# Designing a nanobody against a MoaD family protein

The target is a MoaD family protein from Vulcanisaeta: MRIKVKFFGDLYELVGAFRIELETPNGLSIRDLIDLISHTFNPKFAEAVLDGDGRLRGEYVVLVNGKAIEWLNGLATKLNDNDEVVFLPPAEGG

The starting binder is a nanobody, numbered here sequentially along its chain: QVQLVESGGGLVQAGGSLRLSCAASGRTSSIHGSGWFRQAQGKEREFVATINFRFDKLYYTNSVKGRFTISRDDATNTVYLQMNSLKPEDTAIYYCAALDYILIGGRYRAEKYDYWGQGTQVTVSS

Folding the sequences together gives this model.
């Protein structure tokens, strides 16, 4: 399946682009996507967004088609074909 | 707003060589990949070669491997296609294409490319 991903702030700097498009296995979770991005682009990506227990750091927001994963299944949220995932760093004043 | 201009096409005898150039202008810092497609008369546009700027990875369709080389000059925002050992089957309009995002997989699909040149004719006589 095809997944579109957007990156902002420090995460843009780690990946080297605002947008990427990846072919992925069916049923990929958000956690699996974080690992795939880290392996493909920069191993520091997972270190930036996950804590030592493998949980999403509280200052980051992950959206799937505009919905925060806290309203879905968190890092276990499964992705579908053509889903758009957005990684947002901490908001500054907004 | 990226503009792509191809040059270097023409008529060449079989076994000869041509070098195509694709000059990019405008917001070129947003380009993360570029490639070449070709369209022979009566056929669909087909993938020839691509380069991923982030990883400097080169990919070729099987029919041109060992004969064609894609390369990039970052200082001039130009991508080249060196075509050696040309065959009549290489006769086509060659199009330069570019991406303003990083594409992993599906690079052979024309609909993934945002920007296109006008094309340059390559004719290989027997």
């Amino acid at each position: 399946m095809r997944i579109k991903v957007k990156f902002f702030g420090d995460l843009y700097e780690l990946v080297g682009a605002f947008r990427i498009e990846l072919e992925t296995p069916n049923g990929l979770s958000i956690r699996d996507l974080i690992d795939l991005i880290s392996h493909t682009f920069n191993p520091k990506f997972a270190e930036a967004v996950l804590d030592g227990d493998g949980r999403l750091r509280g200052e980051y927001v992950v959206l799937v088609n505009g919905k925060a994963i806290e309203w879905l299944n968190g890092l276990a949220t499964k992705l579908n074909d053509n889903d758009e995932v957005v990684f947002l760093p901490p908001a500054e004043g907004g | 707003q990226v503009q792509l201009v191809e040059s270097g096409g023409g008529l060449v005898q079989a076994g000869g060589s041509l070098r195509l150039s694709c000059a990019a202008s405008g917001r070129t810092s947003s380009i993360h990949g570029s490639g070449w497609f070709r369209q022979a008369q009566g056929k669909e546009r087909e993938f020839v070669a691509t380069i991923n700027f982030r990883f400097d990875k080169l990919y070729y369709t099987n029919s041109v491997k060992g004969r064609f080389t894609i390369s990039r000059d970052d200082a001039t925002n130009t991508v080249y296609l060196q075509m050696n050992s040309l065959k009549p089957e290489d006769t086509a309009i060659y199009y330069c294409a570019a991406l303003d995002y990083i594409l992993i997989g599906g690079r052979y699909r024309a609909e993934k490319y945002d920007y296109w040149g006008q094309g340059t004719q390559v004719t290989v006589s027997s």

Every structure and every binding outcome below was computed, the outcomes from a model's own scoring of the interface, and nothing was measured in a laboratory.

## 1. Gly106→Asp / Asp114→Glu

Both positions lie in CDR3, the nanobody's third binding loop. Gly106 only grazed the target's Arg2 and Glu23, and Asp114 made slight contact with the target's Arg19. The predicted affinity of the Gly106→Asp / Asp114→Glu variant, set against the starting design, came out ahead, so both substitutions were carried forward. Asp106 now packed against Arg2 and formed a salt bridge with it, though it also sat near the like-charged Glu21. Glu114 had no lasting contact. The new pairing of opposite charges at Arg2 may explain the gain.

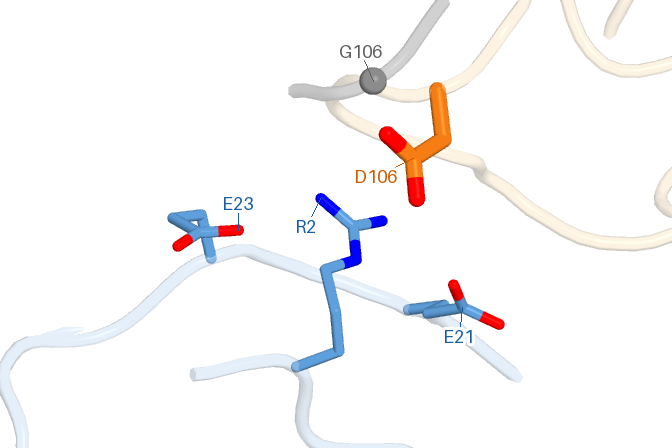
Gly106→Asp, with the old residue in gray, the new one in orange and the target's Arg2, Glu21 and Glu23 in blue. Dashes in these pictures mark polar contacts in a single prediction; only those that persist from model to model count as bonds in the text.

## 2. Ile104→Lys / Asp106→Gln

In CDR3, the backbone of Ile104 hydrogen-bonded to the target's Arg2 and to the backbone of Glu21, while its side chain packed on Leu22. Asp106 held its salt bridge with Arg2. The verdict on Ile104→Lys / Asp106→Gln was strongly destabilizing for predicted binding, and the running best stayed as it was. The model could not place either new residue reliably. Putting a charge where a greasy side chain had met Leu22 probably hurt, as may have losing the negative charge facing Arg2.

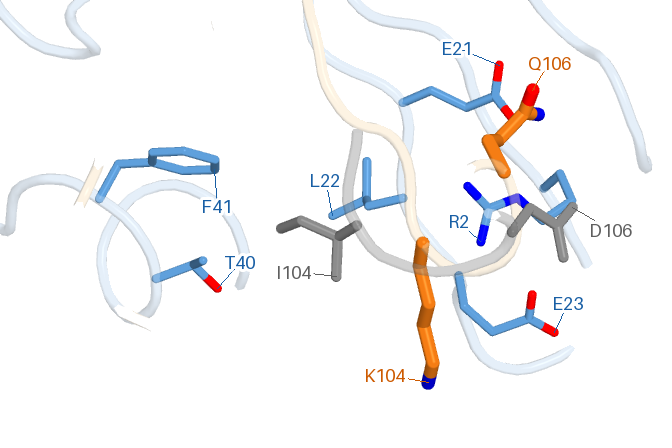
Ile104→Lys and Asp106→Gln, laid onto the earlier design's pose, near the target's Arg2, Glu21, Leu22 and Phe41.

## 3. Tyr101→Lys / Ile104→Val

Tyr101, also in CDR3, packed on the target's Arg19 and Glu21; Ile104 had the contacts described in step 2. In terms of predicted binding, Tyr101→Lys / Ile104→Val was a large step backward from the running best, which was kept. No dependable position emerged for the new side chains. One likely factor is that lysine brings a positive charge close to Arg19, which is positive too.

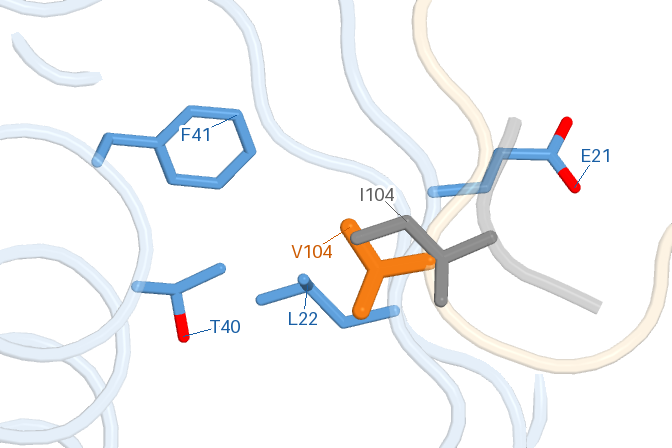
Ile104→Val beside the target's Glu21, Leu22, Thr40 and Phe41.

## 4. Tyr101→Phe / Asp106→Glu

This step removed only the hydroxyl from Tyr101, which packed on the target's Arg19 and Glu21, and lengthened the acid at 106, which was paired with Arg2. It would seem that Tyr101→Phe / Asp106→Glu leaves predicted affinity for the target lower, though not drastically so, and the running best was unchanged. Phe101 kept the same packing. Glu106 lost the salt bridge with Arg2, and its backbone bonded instead to Glu23, a residue of like charge. That exchange is a plausible cause.

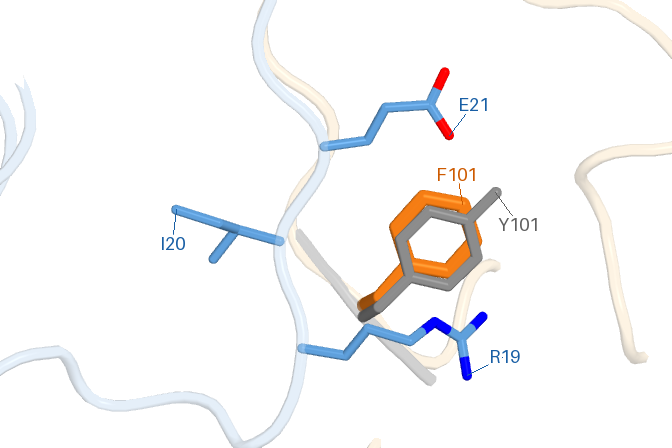
Tyr101→Phe against the target's Arg19, Ile20 and Glu21.

## 5. Asp100→Ser / Gly105→Arg

At the start of this CDR3 stretch, Asp100 made a salt bridge with the target's Arg19. Gly105 touched Arg2 only lightly. For Asp100→Ser / Gly105→Arg, binding to the target was predicted to be far lower, and neither substitution was kept. The modelled interface was too uncertain to assign new contacts. Serine cannot form a salt bridge with Arg19, and arginine at 105 adds positive charge near Arg2; either could have contributed.

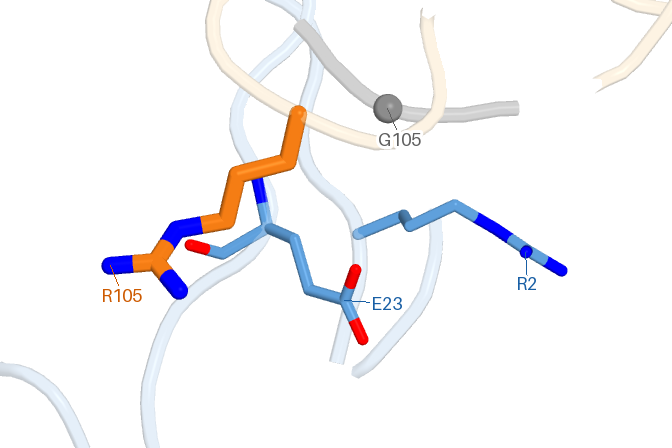
Gly105→Arg near the target's Arg2 and Glu23.

## 6. Ser30→Glu / Asp100→Glu

Ser30, in CDR1, had no steady contact with the target, while Asp100 still held its salt bridge with Arg19. Here's the takeaway for Ser30→Glu / Asp100→Glu: predicted binding improved greatly, and the pair joined the running best. Glu30 hydrogen-bonded to the target's Tyr12 and packed on Phe18. Glu100 kept only a light touch on Arg19. The new CDR1 contacts are the likelier source of the gain, though the two substitutions were not separated.

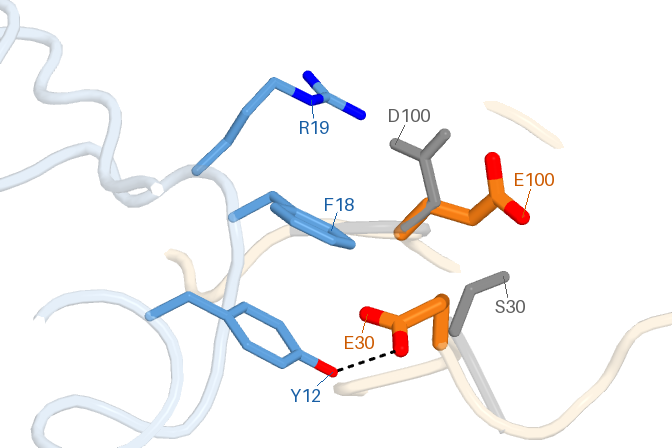
Ser30→Glu and Asp100→Glu, with the target's Tyr12, Phe18 and Arg19.

## 7. His32→Met / Ile102→Phe

His32 in CDR1 packed on the target's Ala17. Ile102, in the middle of the CDR3 contact, packed on Ala17, Ile20 and Phe41, and its backbone paired with the backbones of Arg19 and Glu21. The predicted affinity of the His32→Met / Ile102→Phe variant, set against the running best, came out far behind, so the design was left alone. Neither new side chain could be located with confidence. Phenylalanine is bulkier than isoleucine and may not fit in the same space.

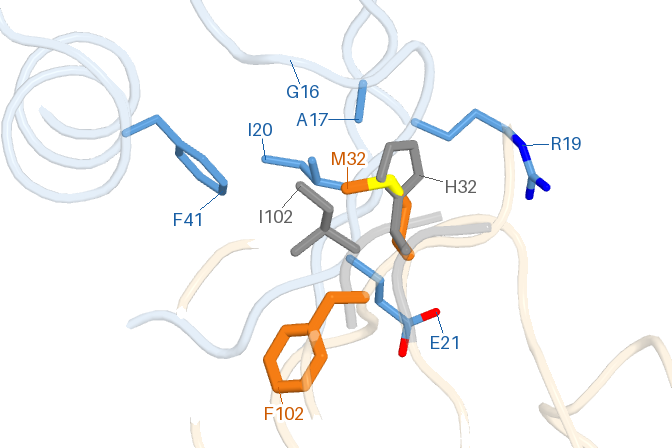
His32→Met and Ile102→Phe, laid onto the earlier design's pose, near the target's Ala17, Arg19, Ile20 and Phe41.

## 8. Tyr101→Trp / Glu114→Asp

Tyr101 was still packed on the target's Arg19 and Glu21, and Glu114 had by now formed a salt bridge with Arg19. The variant Tyr101→Trp / Glu114→Asp was judged strongly destabilizing for predicted binding, and the running best stood. The model offered no trustworthy arrangement for either residue. Tryptophan is aromatic but larger, and aspartate is acidic but shorter, so a mismatch in size is a reasonable guess.

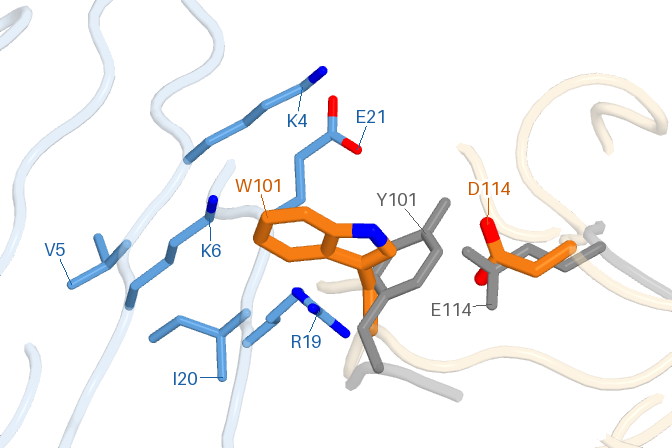
Tyr101→Trp and Glu114→Asp, with the target's Lys4, Lys6, Arg19 and Glu21 among the residues drawn.

## 9. His32→Thr / Gly105→Gln

His32 packed on the target's Ala17, and Gly105 lay lightly against Arg2. In terms of predicted binding, His32→Thr / Gly105→Gln was a large step backward from the running best, and both were dropped. Their new contacts could not be read from the model. Threonine offers less surface than histidine for packing, and glutamine puts a side chain where glycine had none; the predictions don't say which mattered more.

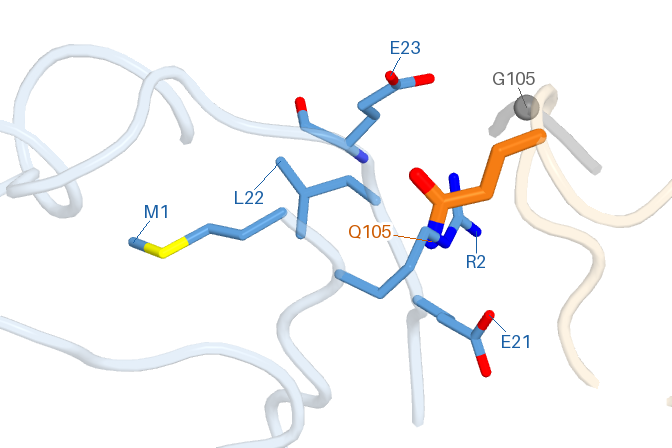
Gly105→Gln, laid onto the earlier design's pose, near the target's Arg2, Glu21, Leu22 and Glu23.

## 10. Ile102→Val / Gly105→Ala

These were two small changes in CDR3. Ile102 packed on the target's Ala17, Ile20 and Phe41 and paired along the backbone with Arg19 and Glu21; Gly105 brushed Arg2. It would seem that Ile102→Val / Gly105→Ala leaves predicted affinity for the target much lower, and the running best did not move. The placement of both residues was unreliable. Valine is slightly smaller than isoleucine, so it may fill the greasy patch less well.

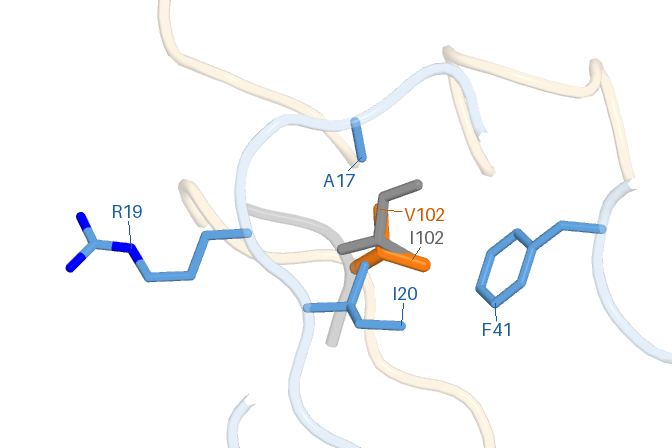
Ile102→Val against the target's Ala17, Arg19, Ile20 and Phe41.

## 11. Leu58→Thr / Arg109→Asn

Leu58 in CDR2 and Arg109 in CDR3 both lacked steady contact with the target. For Leu58→Thr / Arg109→Asn, binding to the target was predicted to be higher, and both substitutions were carried forward. The new residues made no steady contact either. Elsewhere, Ile104 lost packing on Phe41 and Asp106 lost its salt bridge with Arg2. The contacts therefore don't explain this gain.

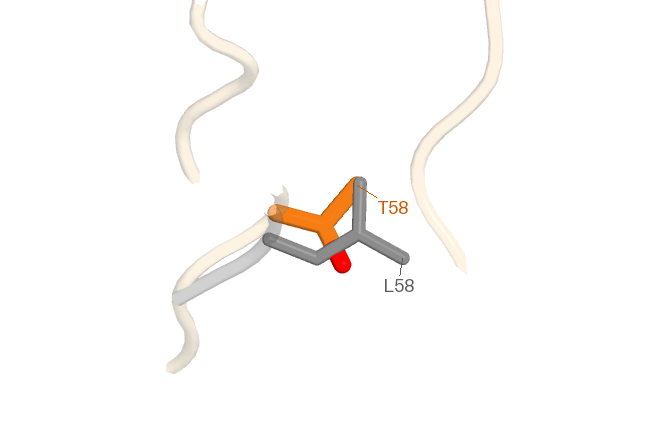
Leu58→Thr, where no target residue is close enough to be drawn.

## 12. Ile102→Val / Lys112→Arg

Ile102 had the same contacts as in step 10. Lys112, in CDR3, packed on the target's Glu21 and formed a salt bridge with it, close to the like-charged Arg2. Here's the takeaway for Ile102→Val / Lys112→Arg: predicted binding deteriorated badly, and the running best was retained. Val102 kept its backbone pairing and its packing on Ile20 and Phe41 but lost Ala17. Arg112 kept the salt bridge, yet now packed on Arg2. The smaller valine may account for the lost Ala17 contact.

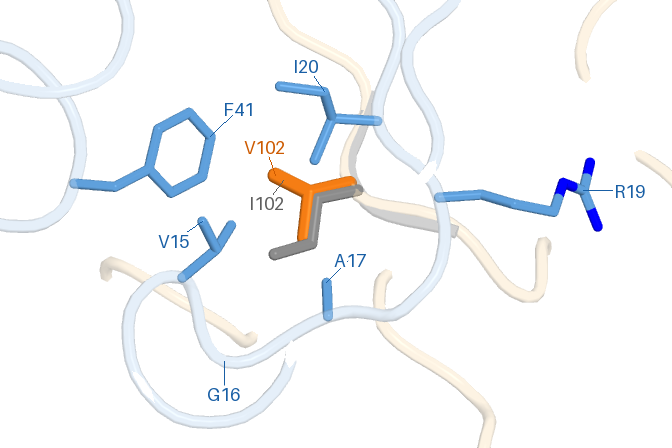
Ile102→Val near the target's Val15, Ala17, Ile20 and Phe41.

## 13. Glu30→Tyr / Phe55→Tyr

Glu30 hydrogen-bonded to the target's Tyr12 and packed on Phe18. Phe55, in CDR2, packed on Thr40 and Phe41. The predicted affinity of the Glu30→Tyr / Phe55→Tyr variant, set against the running best, came out far behind, so neither change was kept. Tyr30 still packed on Phe18 but lost the bond to Tyr12, and Tyr55 had only faint contact with Thr40 and Phe41. The weaker contacts at both sites fit the drop.

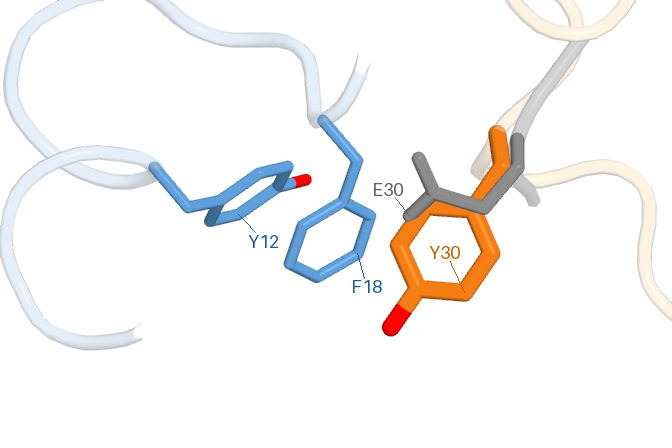
Glu30→Tyr beside the target's Tyr12 and Phe18.

## 14. Glu100→Trp / Tyr101→Met

The backbone of Glu100 hydrogen-bonded to the target's Arg19, and neighboring Tyr101 packed on Arg19 and Glu21. The verdict on Glu100→Trp / Tyr101→Met was strongly destabilizing for predicted binding, and the running best remained. The model did not settle on a clear position for either. The swap removes a negative charge near Arg19 and an aromatic ring at 101, and either loss may matter.

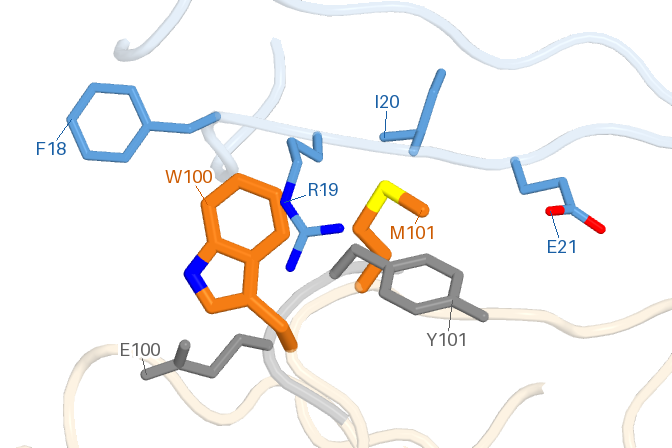
Glu100→Trp and Tyr101→Met, laid onto the earlier design's pose, near the target's Phe18, Arg19, Ile20 and Glu21.

## 15. His32→Phe / Arg54→Lys

His32 packed on the target's Ala17, while the side chain of Arg54, in CDR2, hydrogen-bonded to the backbones of Val15 and Phe41. In terms of predicted binding, His32→Phe / Arg54→Lys was a large step backward from the running best, which was kept. Phe32 still packed on Ala17. Lys54 held Val15 but let go of Phe41, and Glu30 lost its bond to Tyr12. Lysine has fewer hydrogen-bonding groups than arginine, a likely reason for the lost Phe41 bond.

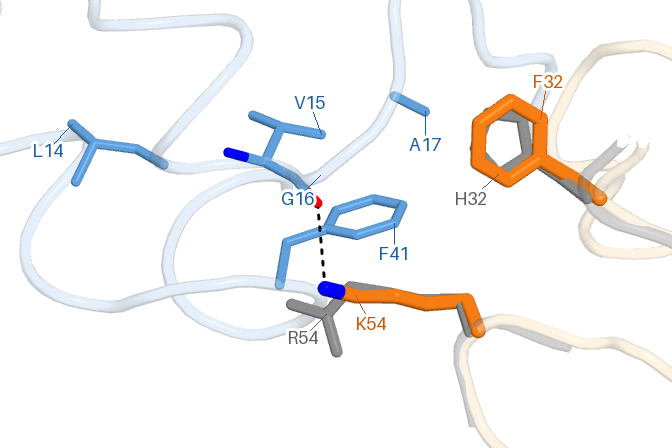
His32→Phe and Arg54→Lys, with the target's Val15, Ala17 and Phe41 among the residues drawn.

## 16. Arg54→Ile / Leu103→Gln

Arg54 was bonded to the backbones of the target's Val15 and Phe41, and Leu103 in CDR3 packed on Glu21. It would seem that Arg54→Ile / Leu103→Gln leaves predicted affinity for the target much lower, and the running best held. No firm contacts could be assigned to the new residues. An isoleucine side chain cannot hydrogen-bond, so both of Arg54's backbone bonds would be lost.

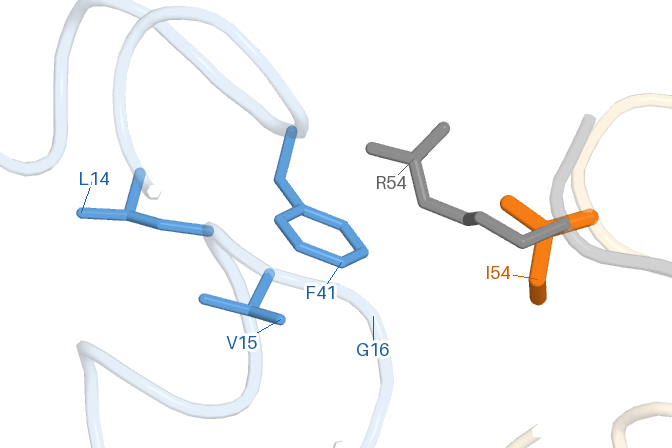
Arg54→Ile, laid onto the earlier design's pose, near the target's Leu14, Val15, Gly16 and Phe41.

## 17. Glu100→Asp / Glu114→Asp

Here two CDR3 acids were shortened. The backbone of Glu100 bonded to the target's Arg19, and Glu114 formed a salt bridge with the same residue. For Glu100→Asp / Glu114→Asp, binding to the target was predicted to be far lower, and the glutamates stayed. Both aspartates made salt bridges with Arg19, so charge pairing there was not what failed. Instead, Glu30 lost its contacts with Tyr12 and Phe18, which may be part of the cost.

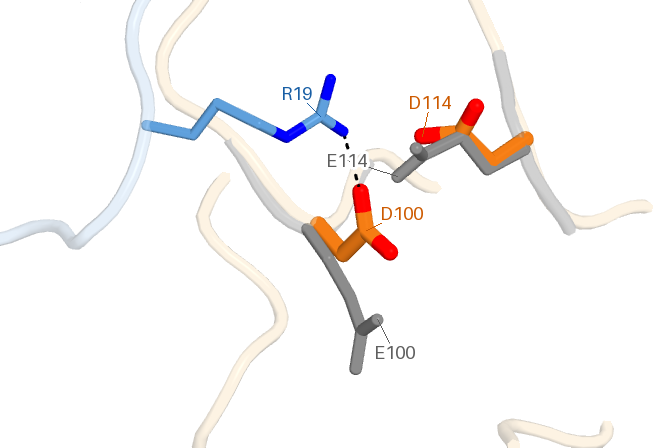
Glu100→Asp and Glu114→Asp around the target's Arg19.

## 18. Ile104→Leu / Asp106→Tyr

Ile104 packed on the target's Leu22, with its backbone bonded to Arg2 and Glu21. Asp106 now sat near Glu21 without a salt bridge to Arg2. Here's the takeaway for Ile104→Leu / Asp106→Tyr: predicted binding deteriorated sharply, and the running best stayed in place. Neither side chain had a position worth interpreting. Leucine is as greasy as isoleucine but differently branched, so shape may matter at 104, although the bulky tyrosine next to it clouds the comparison.

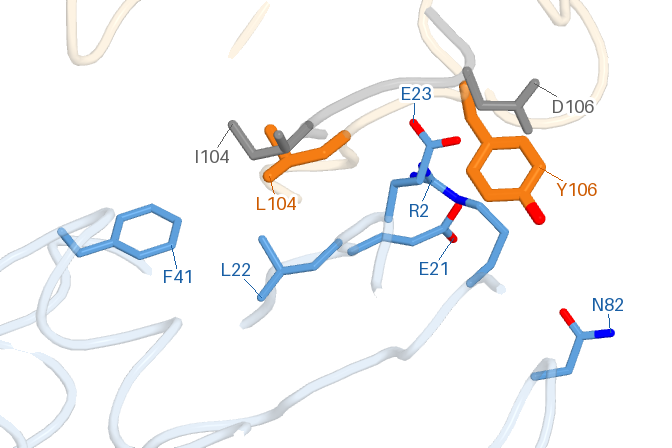
Ile104→Leu and Asp106→Tyr, laid onto the earlier design's pose, near the target's Arg2, Glu21, Leu22 and Phe41.

## The final design

The overall best was the design from step 11, which combines Ser30→Glu, Leu58→Thr, Asp100→Glu, Gly106→Asp, Arg109→Asn and Asp114→Glu. Its binding is predicted to be far stronger than the starting design's: QVQLVESGGGLVQAGGSLRLSCAASGRTSEIHGSGWFRQAQGKEREFVATINFRFDKTYYTNSVKGRFTISRDDATNTVYLQMNSLKPEDTAIYYCAALEYILIGDRYNAEKYEYWGQGTQVTVSS

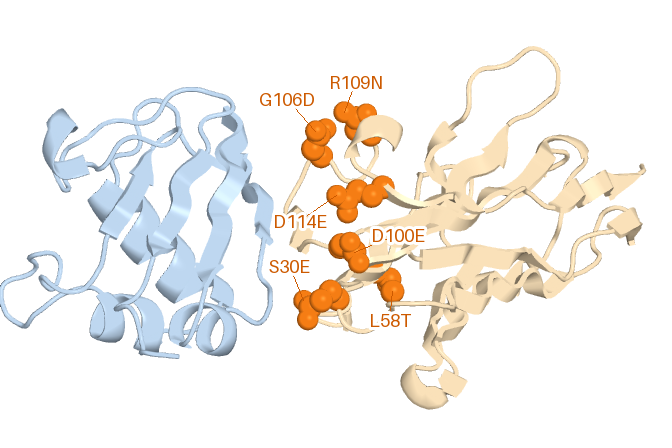
The whole final complex, with the target in pale blue, the binder in pale orange and the side chains that differ from the start as orange spheres.

## What this target wants from a binder

The predictions favor a CDR3 whose backbone pairs with the target's Arg19 and Glu21 and reaches Arg2, with compact, greasy side chains facing the target. Isoleucine did best at 102, over phenylalanine and valine, and at 104, over lysine, valine and leucine. Tyrosine was favored at 101: phenylalanine kept its packing and came with a smaller loss than lysine, tryptophan or methionine. Glycine was preferred at 105 over arginine, glutamine and alanine, and leucine at 103 over glutamine.

Charge should complement the target. Acids suit the neighborhood of Arg19, with glutamate favored at 100 and 114, and aspartate was the best residue tried at 106, near Arg2. Lys112 pairs with Glu21, and replacing it with arginine kept that pairing but came with a large predicted loss.

The other two loops support this core. Glu30 reaches Tyr12 and Phe18, His32 packs on Ala17, Arg54 holds the backbones of Val15 and Phe41, and Phe55 covers Thr40 and Phe41. No replacement tried at these four positions in the improved design held up.

The things to avoid are positive charge facing Arg2 or Arg19, side chains at 105, and resizing the residues at 101, 102 and 104. These lessons carry some doubt, because every substitution was tested alongside another. The gain from positions 58 and 109, which lie away from the target, remains unexplained.